# Tuning a nanobody against a DUF2383 protein from Fulvivirga

Target, a DUF2383 domain-containing protein: MNNKKTKIKQLIKKLKMAEEIYKRASIKVHDRPMTEYFAALANKKNGFIDTLVANSQLGQENVSIGVKDRFRVEMEKIGIEVNSILIRLNEFELMDFCIKREEELVSMYQNVLNEYDDQDFVEKMILDQLVYSKDILIRLNEKKDTYEYKY

Starting nanobody (VHH): QVQLVESGGGLVQAGGSLRLSCAASRRLFLGYDMAWFRQAPGKEREFVAKIESGDGSTTYGDSVKGRFTISRDNAEYLVYLQMDSLKPEDTAVYYCAAGNDFYGINSAEEFDYWGQGTQVTVSS

In silico complex, binder last:
Amino acid sequence: MNNKKTKIKQLIKKLKMAEEIYKRASIKVHDRPMTEYFAALANKKNGFIDTLVANSQLGQENVSIGVKDRFRVEMEKIGIEVNSILIRLNEFELMDFCIKREEELVSMYQNVLNEYDDQDFVEKMILDQLVYSKDILIRLNEKKDTYEYKY
Amino acid sequence: QVQLVESGGGLVQAGGSLRLSCAASRRLFLGYDMAWFRQAPGKEREFVAKIESGDGSTTYGDSVKGRFTISRDNAEYLVYLQMDSLKPEDTAVYYCAAGNDFYGINSAEEFDYWGQGTQVTVSS
Repeated sequence: MNNKKTKIKQLIKKLKMAEEIYKRASIKVHDRPMTEYFAALANKKNGFIDTLVANSQLGQENVSIGVKDRFRVEMEKIGIEVNSILIRLNEFELMDFCIKREEELVSMYQNVLNEYDDQDFVEKMILDQLVYSKDILIRLNEKKDTYEYKY
Repeated sequence: QVQLVESGGGLVQAGGSLRLSCAASRRLFLGYDMAWFRQAPGKEREFVAKIESGDGSTTYGDSVKGRFTISRDNAEYLVYLQMDSLKPEDTAVYYCAAGNDFYGINSAEEFDYWGQGTQVTVSS
């Protein structure tokens, strides 16, 4: 039980990091299709966080205003940390950074799944998000190949 | 709750064909890359073929390229290995595996889940 909550919290932190990375990436790149793609990824990751918070035991723990404020502050700190890292990367380094972080997310999703049975509703949500994350990796690697050739 | 079960092995004459099947749990089929490895007596496990869960991209070992085809049935969570133009050198226990091979190393160490294997014997 507590392992599930701990792993879900770690997953949500990684998802928030991914959301912030894609937000910053959408601002940093000069190519309009890439700007739109990264913005869409950021929105998707935000939706994934909301889904997990609403449907996991972590959401049940955040019933008081004080608890919600602490959670919000923690998420804001992740955004600041991400910005401090990304401000010094060029567009090519940014692509590699995005890919590496998404690979870590895939591994994190798989690790979290080990805490759930196949009949669990939360397991289905995590597996659906994992499948989406693997699709992101395919798309990013395709786009990275184009970037290397172009730049 | 995680399971990989191979089937379809057997005895076949050189030049013949055989199709192996791997029944995978939903979690492994959807969440991991799927691969076939083989092990002949006294040898290390050899990479045969890999299919990626996302776009279905396939990769083959040099010794089987052009003769073997990996494919999958997404509705039944099955992974197939179609083996054509079989040679005595293809004689081995064939294993279905699931894992993450982000760098395309095609090494057994990248796969965490394994079936029990199915014997393929190719006679001269």

The site is mostly helical. The target offers hydrophobic side chains (V106, L113, L127, V131, L137, I138) among polar and charged ones such as Q110, D128 and K134, with the acidic D118 and E123 where a loop leads into a helix. The starting binder meets that acidic corner with R26 and R27 of CDR1, surrounds target Q110 with G31, Y32 and N100, and rests F102 of CDR3 against target E103, V106 and L137.

All structures and outcomes here come from computation, with nothing measured at the bench. Numbering runs sequentially along each chain and follows no antibody scheme. Each trial is built on, and compared with, the best design so far, called the baseline.

## The Q110 region and CDR3

Trial 1 is mutant G31K; predicted target binding is greatly diminished. Binder G31 hydrogen-bonds to target Q110 through its backbone, and the lysine variant cannot be placed reliably on the target. A likely reason is that the loop lies too close to the helix to leave room for a long side chain. Glycine stays.

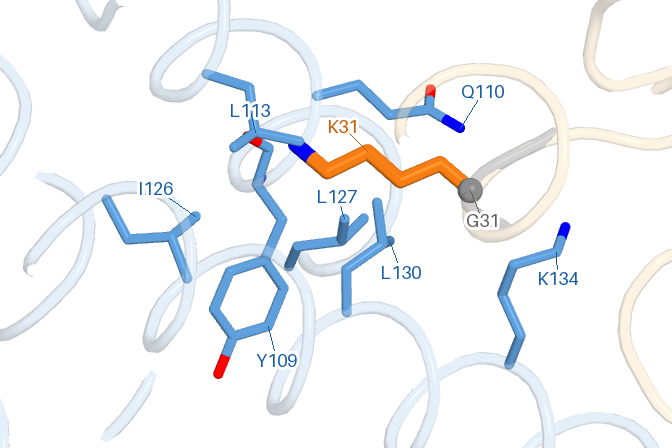
G31K laid onto the baseline pose near target Q110, L113, L127 and L130, with the old side chain gray, the new one orange and target residues blue. Throughout, dashed lines are the polar contacts of just the one model drawn; the discussion ignores those that don't recur across predictions.

Under I105T/F111Y, trial 2, the predicted affinity moves upward, and this becomes the baseline. Neither CDR3 position holds a lasting contact with the target, before or after. Elsewhere, binder R26 stops packing against target L127, and binder F102 against target L137. The contacts do not explain the gain, and neither swap can be credited alone.

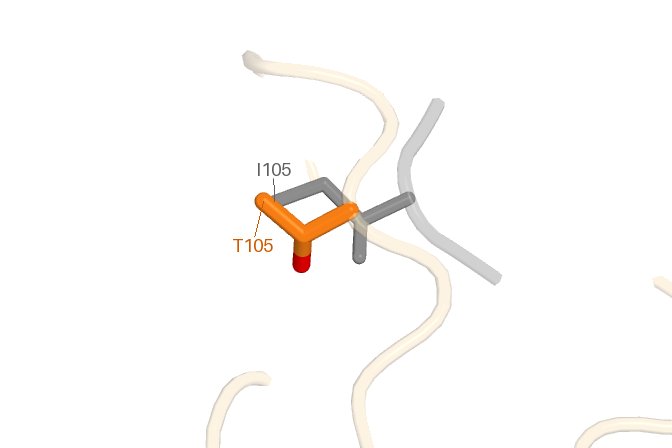
I105T, with no target residue near enough to be drawn.

What G31Y/Y32H/F102H does to modelled binding in trial 3 is reduce it sharply. In the baseline, binder G31 and Y32 engage target Q110, while binder F102 lies against target E103 and V106. The variant has no dependable pose. Crowding at position 31 would fit trial 1, but the smaller, more polar histidines may also pack poorly.

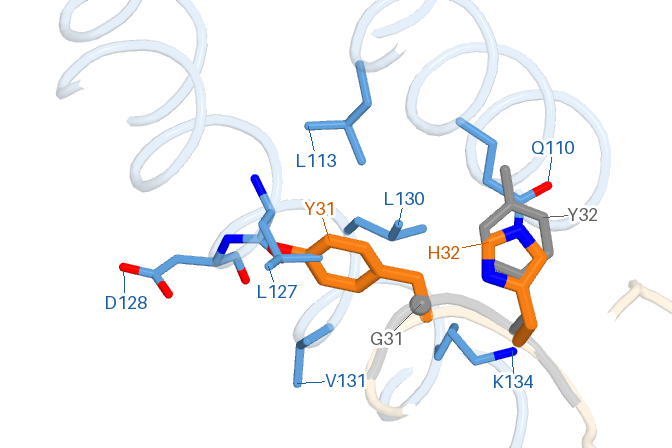
G31Y and Y32H laid onto the baseline pose, near target Q110, L113, L127 and K134.

Looking at Y103T in trial 4, the computed binding verdict is favorable, and the swap is carried forward. Binder Y103 only grazes target K100 and E103, and threonine makes no persistent contact. Removing a bulky ring that does little at the interface may help CDR3 settle, though no new contact confirms this.

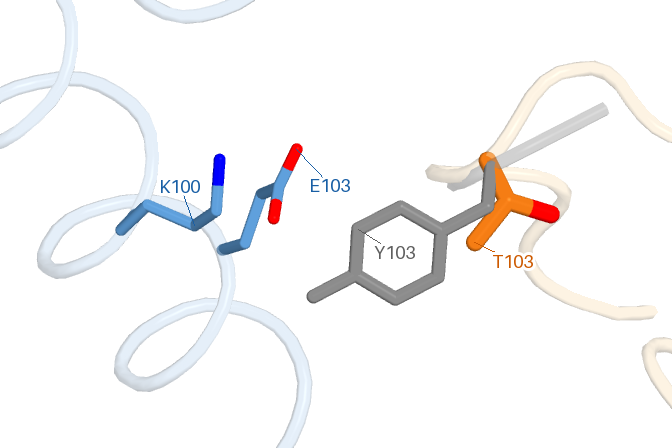
Binder swap Y103T beside target K100 and E103.

Trial 5 examines Y32A/F102Y. Predicted binding is greatly diminished, and the baseline stands. Alanine removes the ring that leans on target Q110, while tyrosine adds a hydroxyl to the ring lying against target E103 and V106. Either lost packing or a poorly accommodated polar group could be responsible, but the variant's placement is too uncertain to tell.

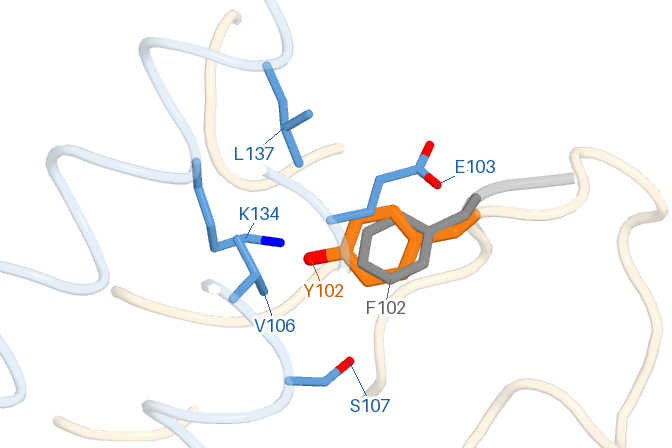
F102Y laid onto the baseline pose, near target E103, V106, S107 and L137.

## CDR2 and the aromatic contacts

Trial 6 is mutant Y32F/S53D; computed target binding is much weaker. Binder F32 still packs against target Q110. Binder D53 forms a salt bridge with target K134, which serine only brushed, and binder R26 regains its packing with target L127. These contacts look helpful and do not account for the drop. The tyrosine hydroxyl may matter, or another acid near binder D33, E52 and D55 may cost more than the bridge returns.

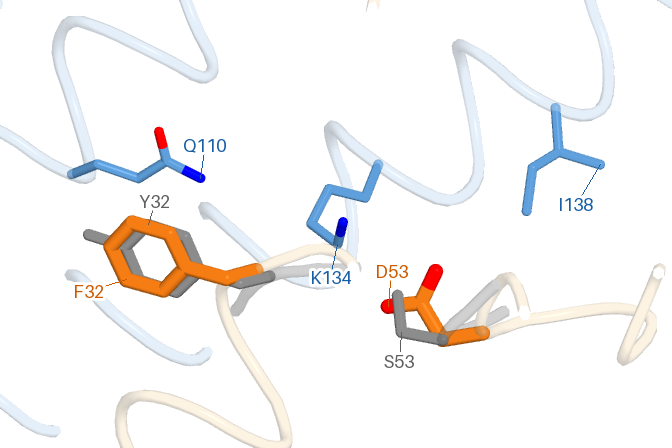
Y32F and S53D with target Q110, K134 and I138.

Under Y32E/G54E/F102S, trial 7, the expected affinity moves steeply downward. The binder gives up its rings against target Q110, E103 and V106, and puts a glutamate where G54 skimmed target D135 and I138. No convincing pose emerges. Lost aromatic packing and repulsion from target D135 are both plausible causes.

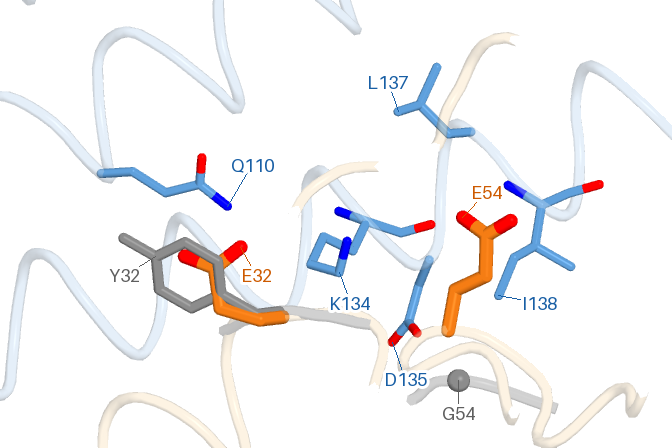
G54E and Y32E laid onto the baseline pose, near target Q110, K134, D135 and I138.

## The acidic corner and the L127 helix

What R27K/Y113L does to predicted binding in trial 8 is reduce it. Binder R27 hydrogen-bonds to the backbone of target L113 and Y116, packs against target L113 and E123, and forms salt bridges with target D118 and E123. Lysine keeps the backbone bonds and the D118 bridge but loses the rest, suggesting that its compact amine cannot span the site as arginine's broad guanidinium does. Binder Y113 also gives up a glancing contact with target N114 on becoming leucine, so the blame may be shared.

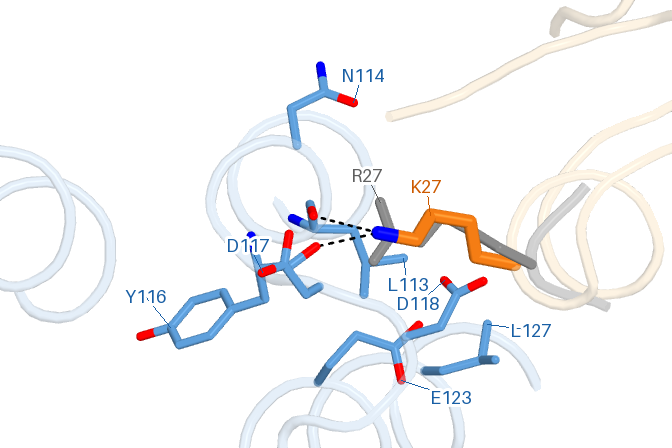
R27K among target L113, Y116, D118 and E123.

Looking at R27I/Y32F/F102Y in trial 9, the modelled binding verdict is strongly unfavorable. The variant finds no reliable position on the target. Isoleucine cannot supply the side-chain hydrogen bonds of binder R27 or its salt bridges to target D118 and E123, which makes it a natural suspect. However, the binder rings facing target Q110 and V106 change too.

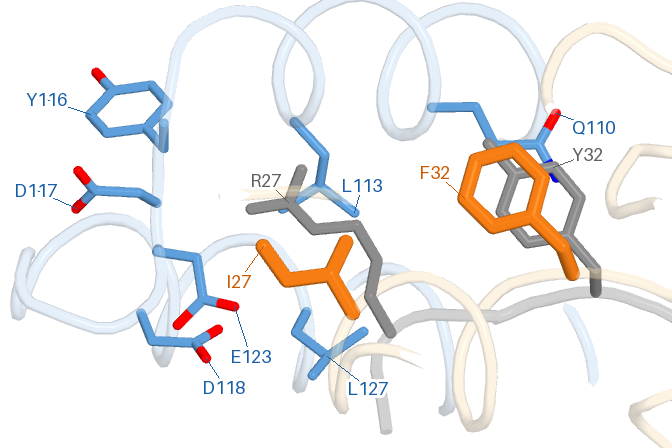
R27I and Y32F with target Q110, L113, D118 and E123.

Trial 10 examines L30R/M34L/E109S. Predicted binding is enhanced, and all three swaps enter the baseline. Binder L30 packed against target L127; R30 keeps that contact, extends it to target V131 and forms a salt bridge with target D128. Arginine seems well suited here, with an aliphatic stem for the hydrophobic patch and a charged tip for the acid beside it. Binder positions 34 and 109 have no regular target contact in either form, but they could contribute indirectly, so R30 cannot take sole credit.

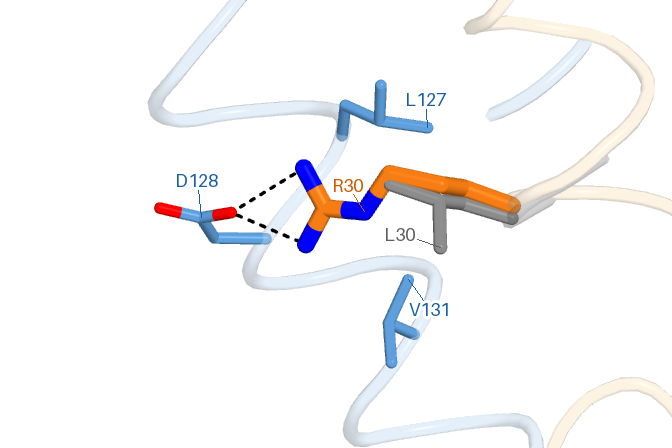
L30R with target L127, D128 and V131.

## The V106 patch and the CDR1 loop

Trial 11 is mutant F102W/Y113L; expected target binding is diminished. In this baseline, binder F102 again reaches target L137 as well as E103 and V106. Tryptophan keeps E103 and V106 but misses L137, while binder R26 picks up packing with target L127. The larger ring may fit less well. Yet Y113L, which removes the light touch on target N114, was also part of trial 8 and could contribute to both declines.

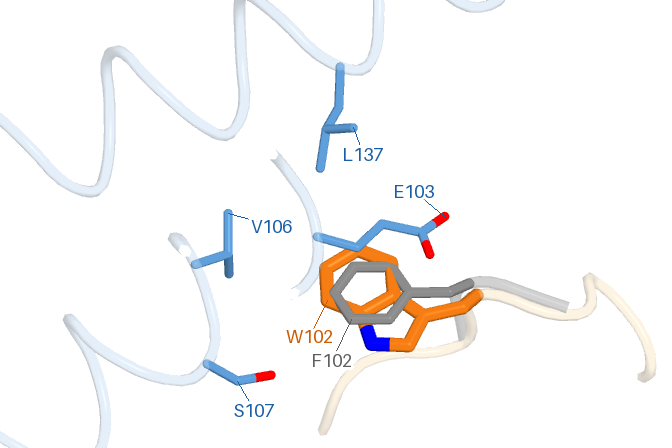
F102W with target E103, V106, S107 and L137.

Under R30K/G31W, trial 12, the computed affinity falls steeply, and the pose becomes uncertain. Lysine could in principle keep binder R30's charge pairing with target D128. Tryptophan, though, puts a very large ring where the binder backbone approaches target Q110. Crowding there would agree with the lysine and tyrosine variants at position 31.

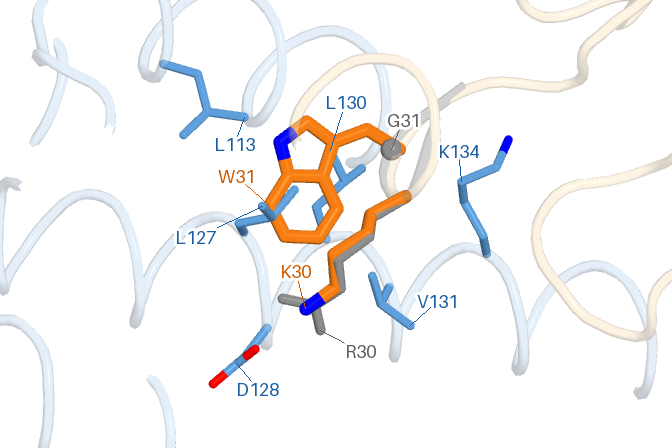
G31W and R30K laid onto the baseline pose, near target L127, D128, L130 and V131.

What R26S/Y32L/F102N does to predicted binding in trial 13 is reduce it severely. In the baseline, binder R26 forms a salt bridge with target E123 and hydrogen-bonds to the backbone of target D118. Serine lacks both its charge and its reach, and the other swaps remove the rings against target Q110 and the V106 patch. Without a trustworthy pose, these losses cannot be weighed separately.

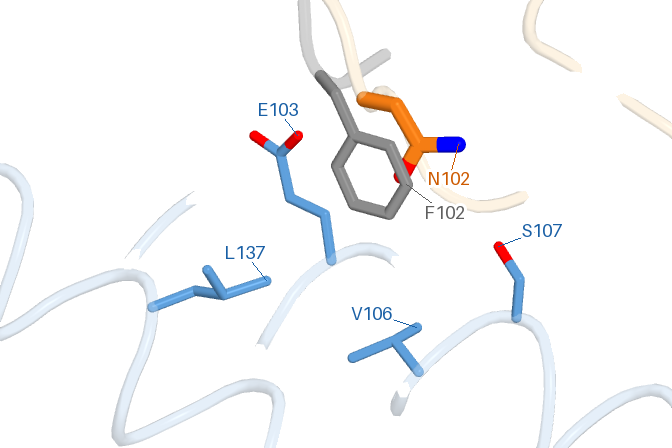
F102N laid onto the baseline pose, near target E103, V106 and L137.

Looking at R26K/R27G in trial 14, the computed binding verdict is heavily unfavorable, with no settled binding mode. Lysine preserves the positive charge that binder R26 offers target E123. Glycine deletes the whole side chain that tied binder position 27 to target L113, Y116, D118 and E123, which is probably the greater loss.

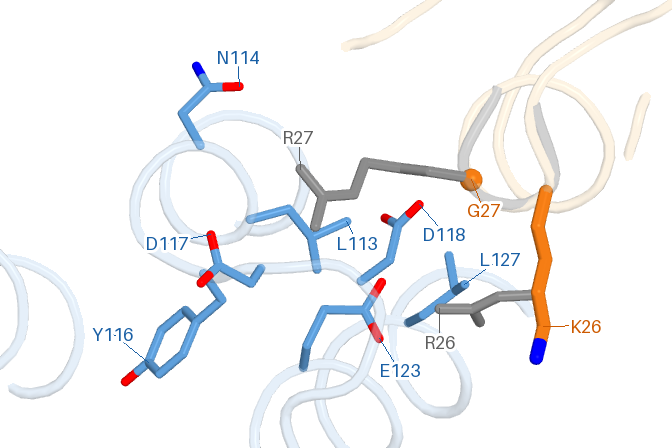
R27G and R26K laid onto the baseline pose, near target L113, Y116, D118 and E123.

## The I138 edge and the CDR1 arginines

Trial 15 examines F29Y/S53T. Modelled binding is enhanced, and the pair joins the baseline. Binder position 29 has no stable target contact with either ring, and T53 loses serine's faint contact with target K134. The new feature is next door, where binder E52 now packs against target I138. A subtle reshaping of the loops could explain the gain, though which swap causes it is unknown.

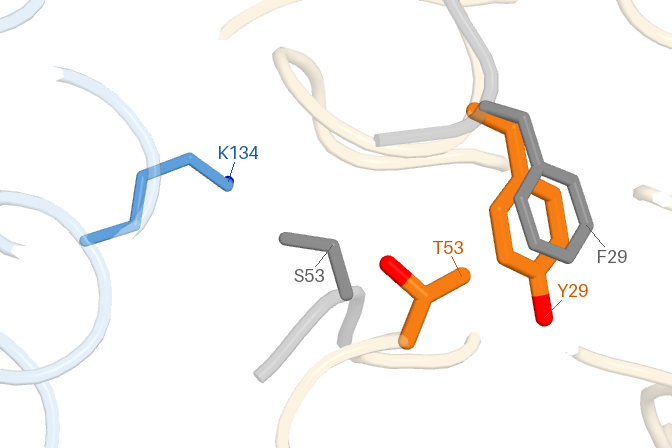
S53T and F29Y, shown with target K134.

Trial 16 is mutant R27N/Y32F; predicted target binding is greatly diminished. Binder N27 hydrogen-bonds to and packs against target N114 in place of the arginine's network, and the pose shifts. Binder R30 leaves target L127, D128 and V131 to pack and pair with target E123, while binder R26 gains a bond to the backbone of target Y116. Binder F32 stays on target Q110. It looks as though R27 normally holds CDR1 in register.

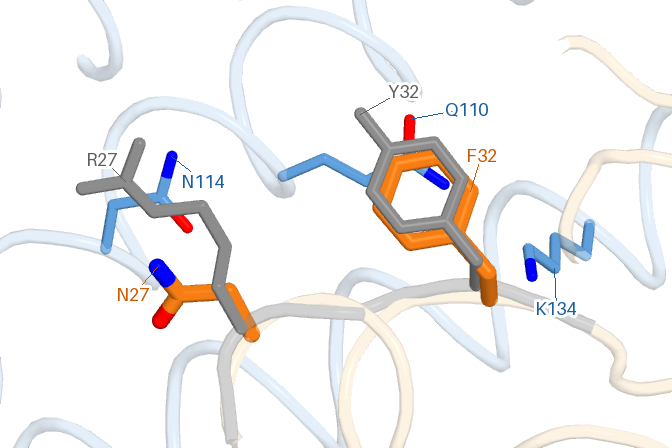
R27N and Y32F with target Q110, N114 and K134, the old binder laid onto the new pose.

Under R27T, trial 17, the modelled affinity moves far downward. Threonine merely rests against target N114, with none of the arginine's salt bridges or bonds to the target backbone. The pose shifts again, and binder E52 and D55 both lose target I138. This swap isolates position 27, and shows that its influence in the model extends to CDR2.

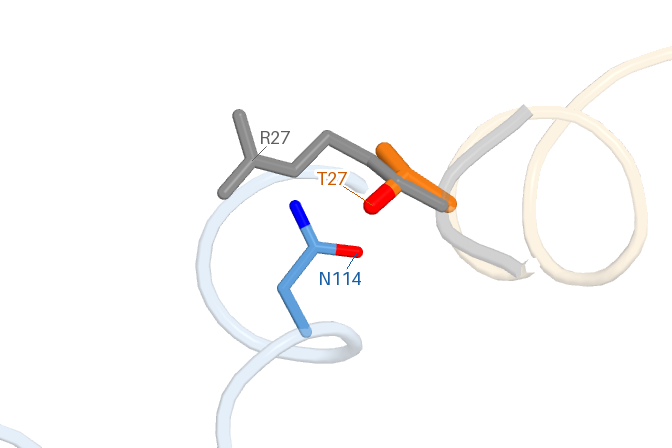
R27T beside target N114, the old binder laid onto the new pose.

What R26H/R30Q does to expected binding in trial 18 is reduce it greatly. Binder H26 keeps the arginine's packing against target L127 but loses the salt bridge to target E123. Binder Q30 only skims target L127, V131 and K134, without the bridge to target D128, and binder E52 slips off target I138. The likely lesson is that this acidic stretch prefers long, positively charged partners.

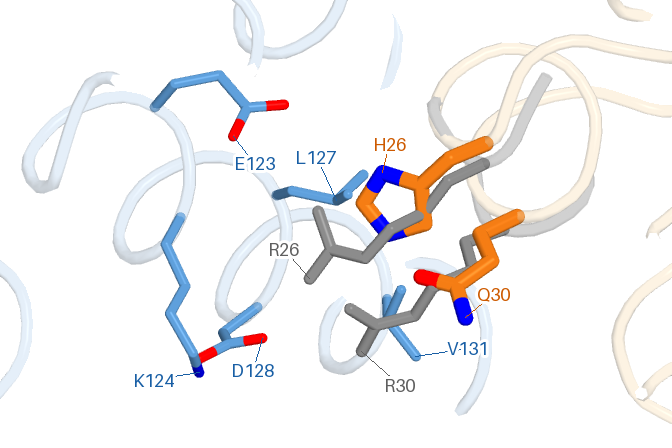
R30Q and R26H with target E123, L127, D128 and V131.

## The whole interface

The best design overall is the baseline from trial 15. It carries F29Y/L30R/M34L/S53T/Y103T/I105T/E109S/F111Y and is predicted to bind far better than the start, with a confidently modelled interface.

Final sequence: QVQLVESGGGLVQAGGSLRLSCAASRRLYRGYDLAWFRQAPGKEREFVAKIETGDGSTTYGDSVKGRFTISRDNAEYLVYLQMDSLKPEDTAVYYCAAGNDFTGTNSASEYDYWGQGTQVTVSS

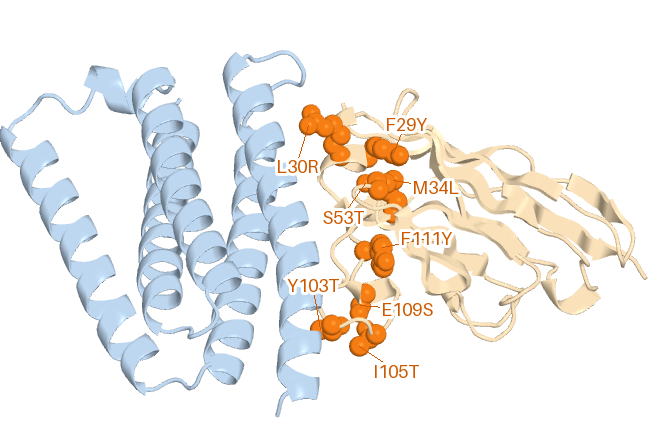
The final complex, with the target pale blue, the binder pale orange and side chains that differ from the start as orange spheres.

The predictions favor a binder anchored by CDR1. The clearest preferences, each backed by a single swap, are arginine at binder position 27, engaging target D118, E123 and the nearby backbone, and glycine at 31, letting the loop approach target Q110. With less direct support, they favor arginine at binder 26 for target E123, and at binder 30 for target L127, D128 and V131.

They also favor keeping binder Y32 against target Q110 and binder F102 against target E103 and V106, although neither is ever changed alone. Binder D33 pairs with target K134, binder N100 bonds to target Q110, and binder E52 and D55 cover target I138. Those positions are untested, as is the cost of binder D55 sitting near the like-charged target E142.

The predictions argue against bulk at binder 31, short or uncharged replacements for the CDR1 arginines, and stripping the rings from 32 and 102. They leave more freedom at positions with little direct contact, as with Y103T, and they show that an added salt bridge does not guarantee a better design.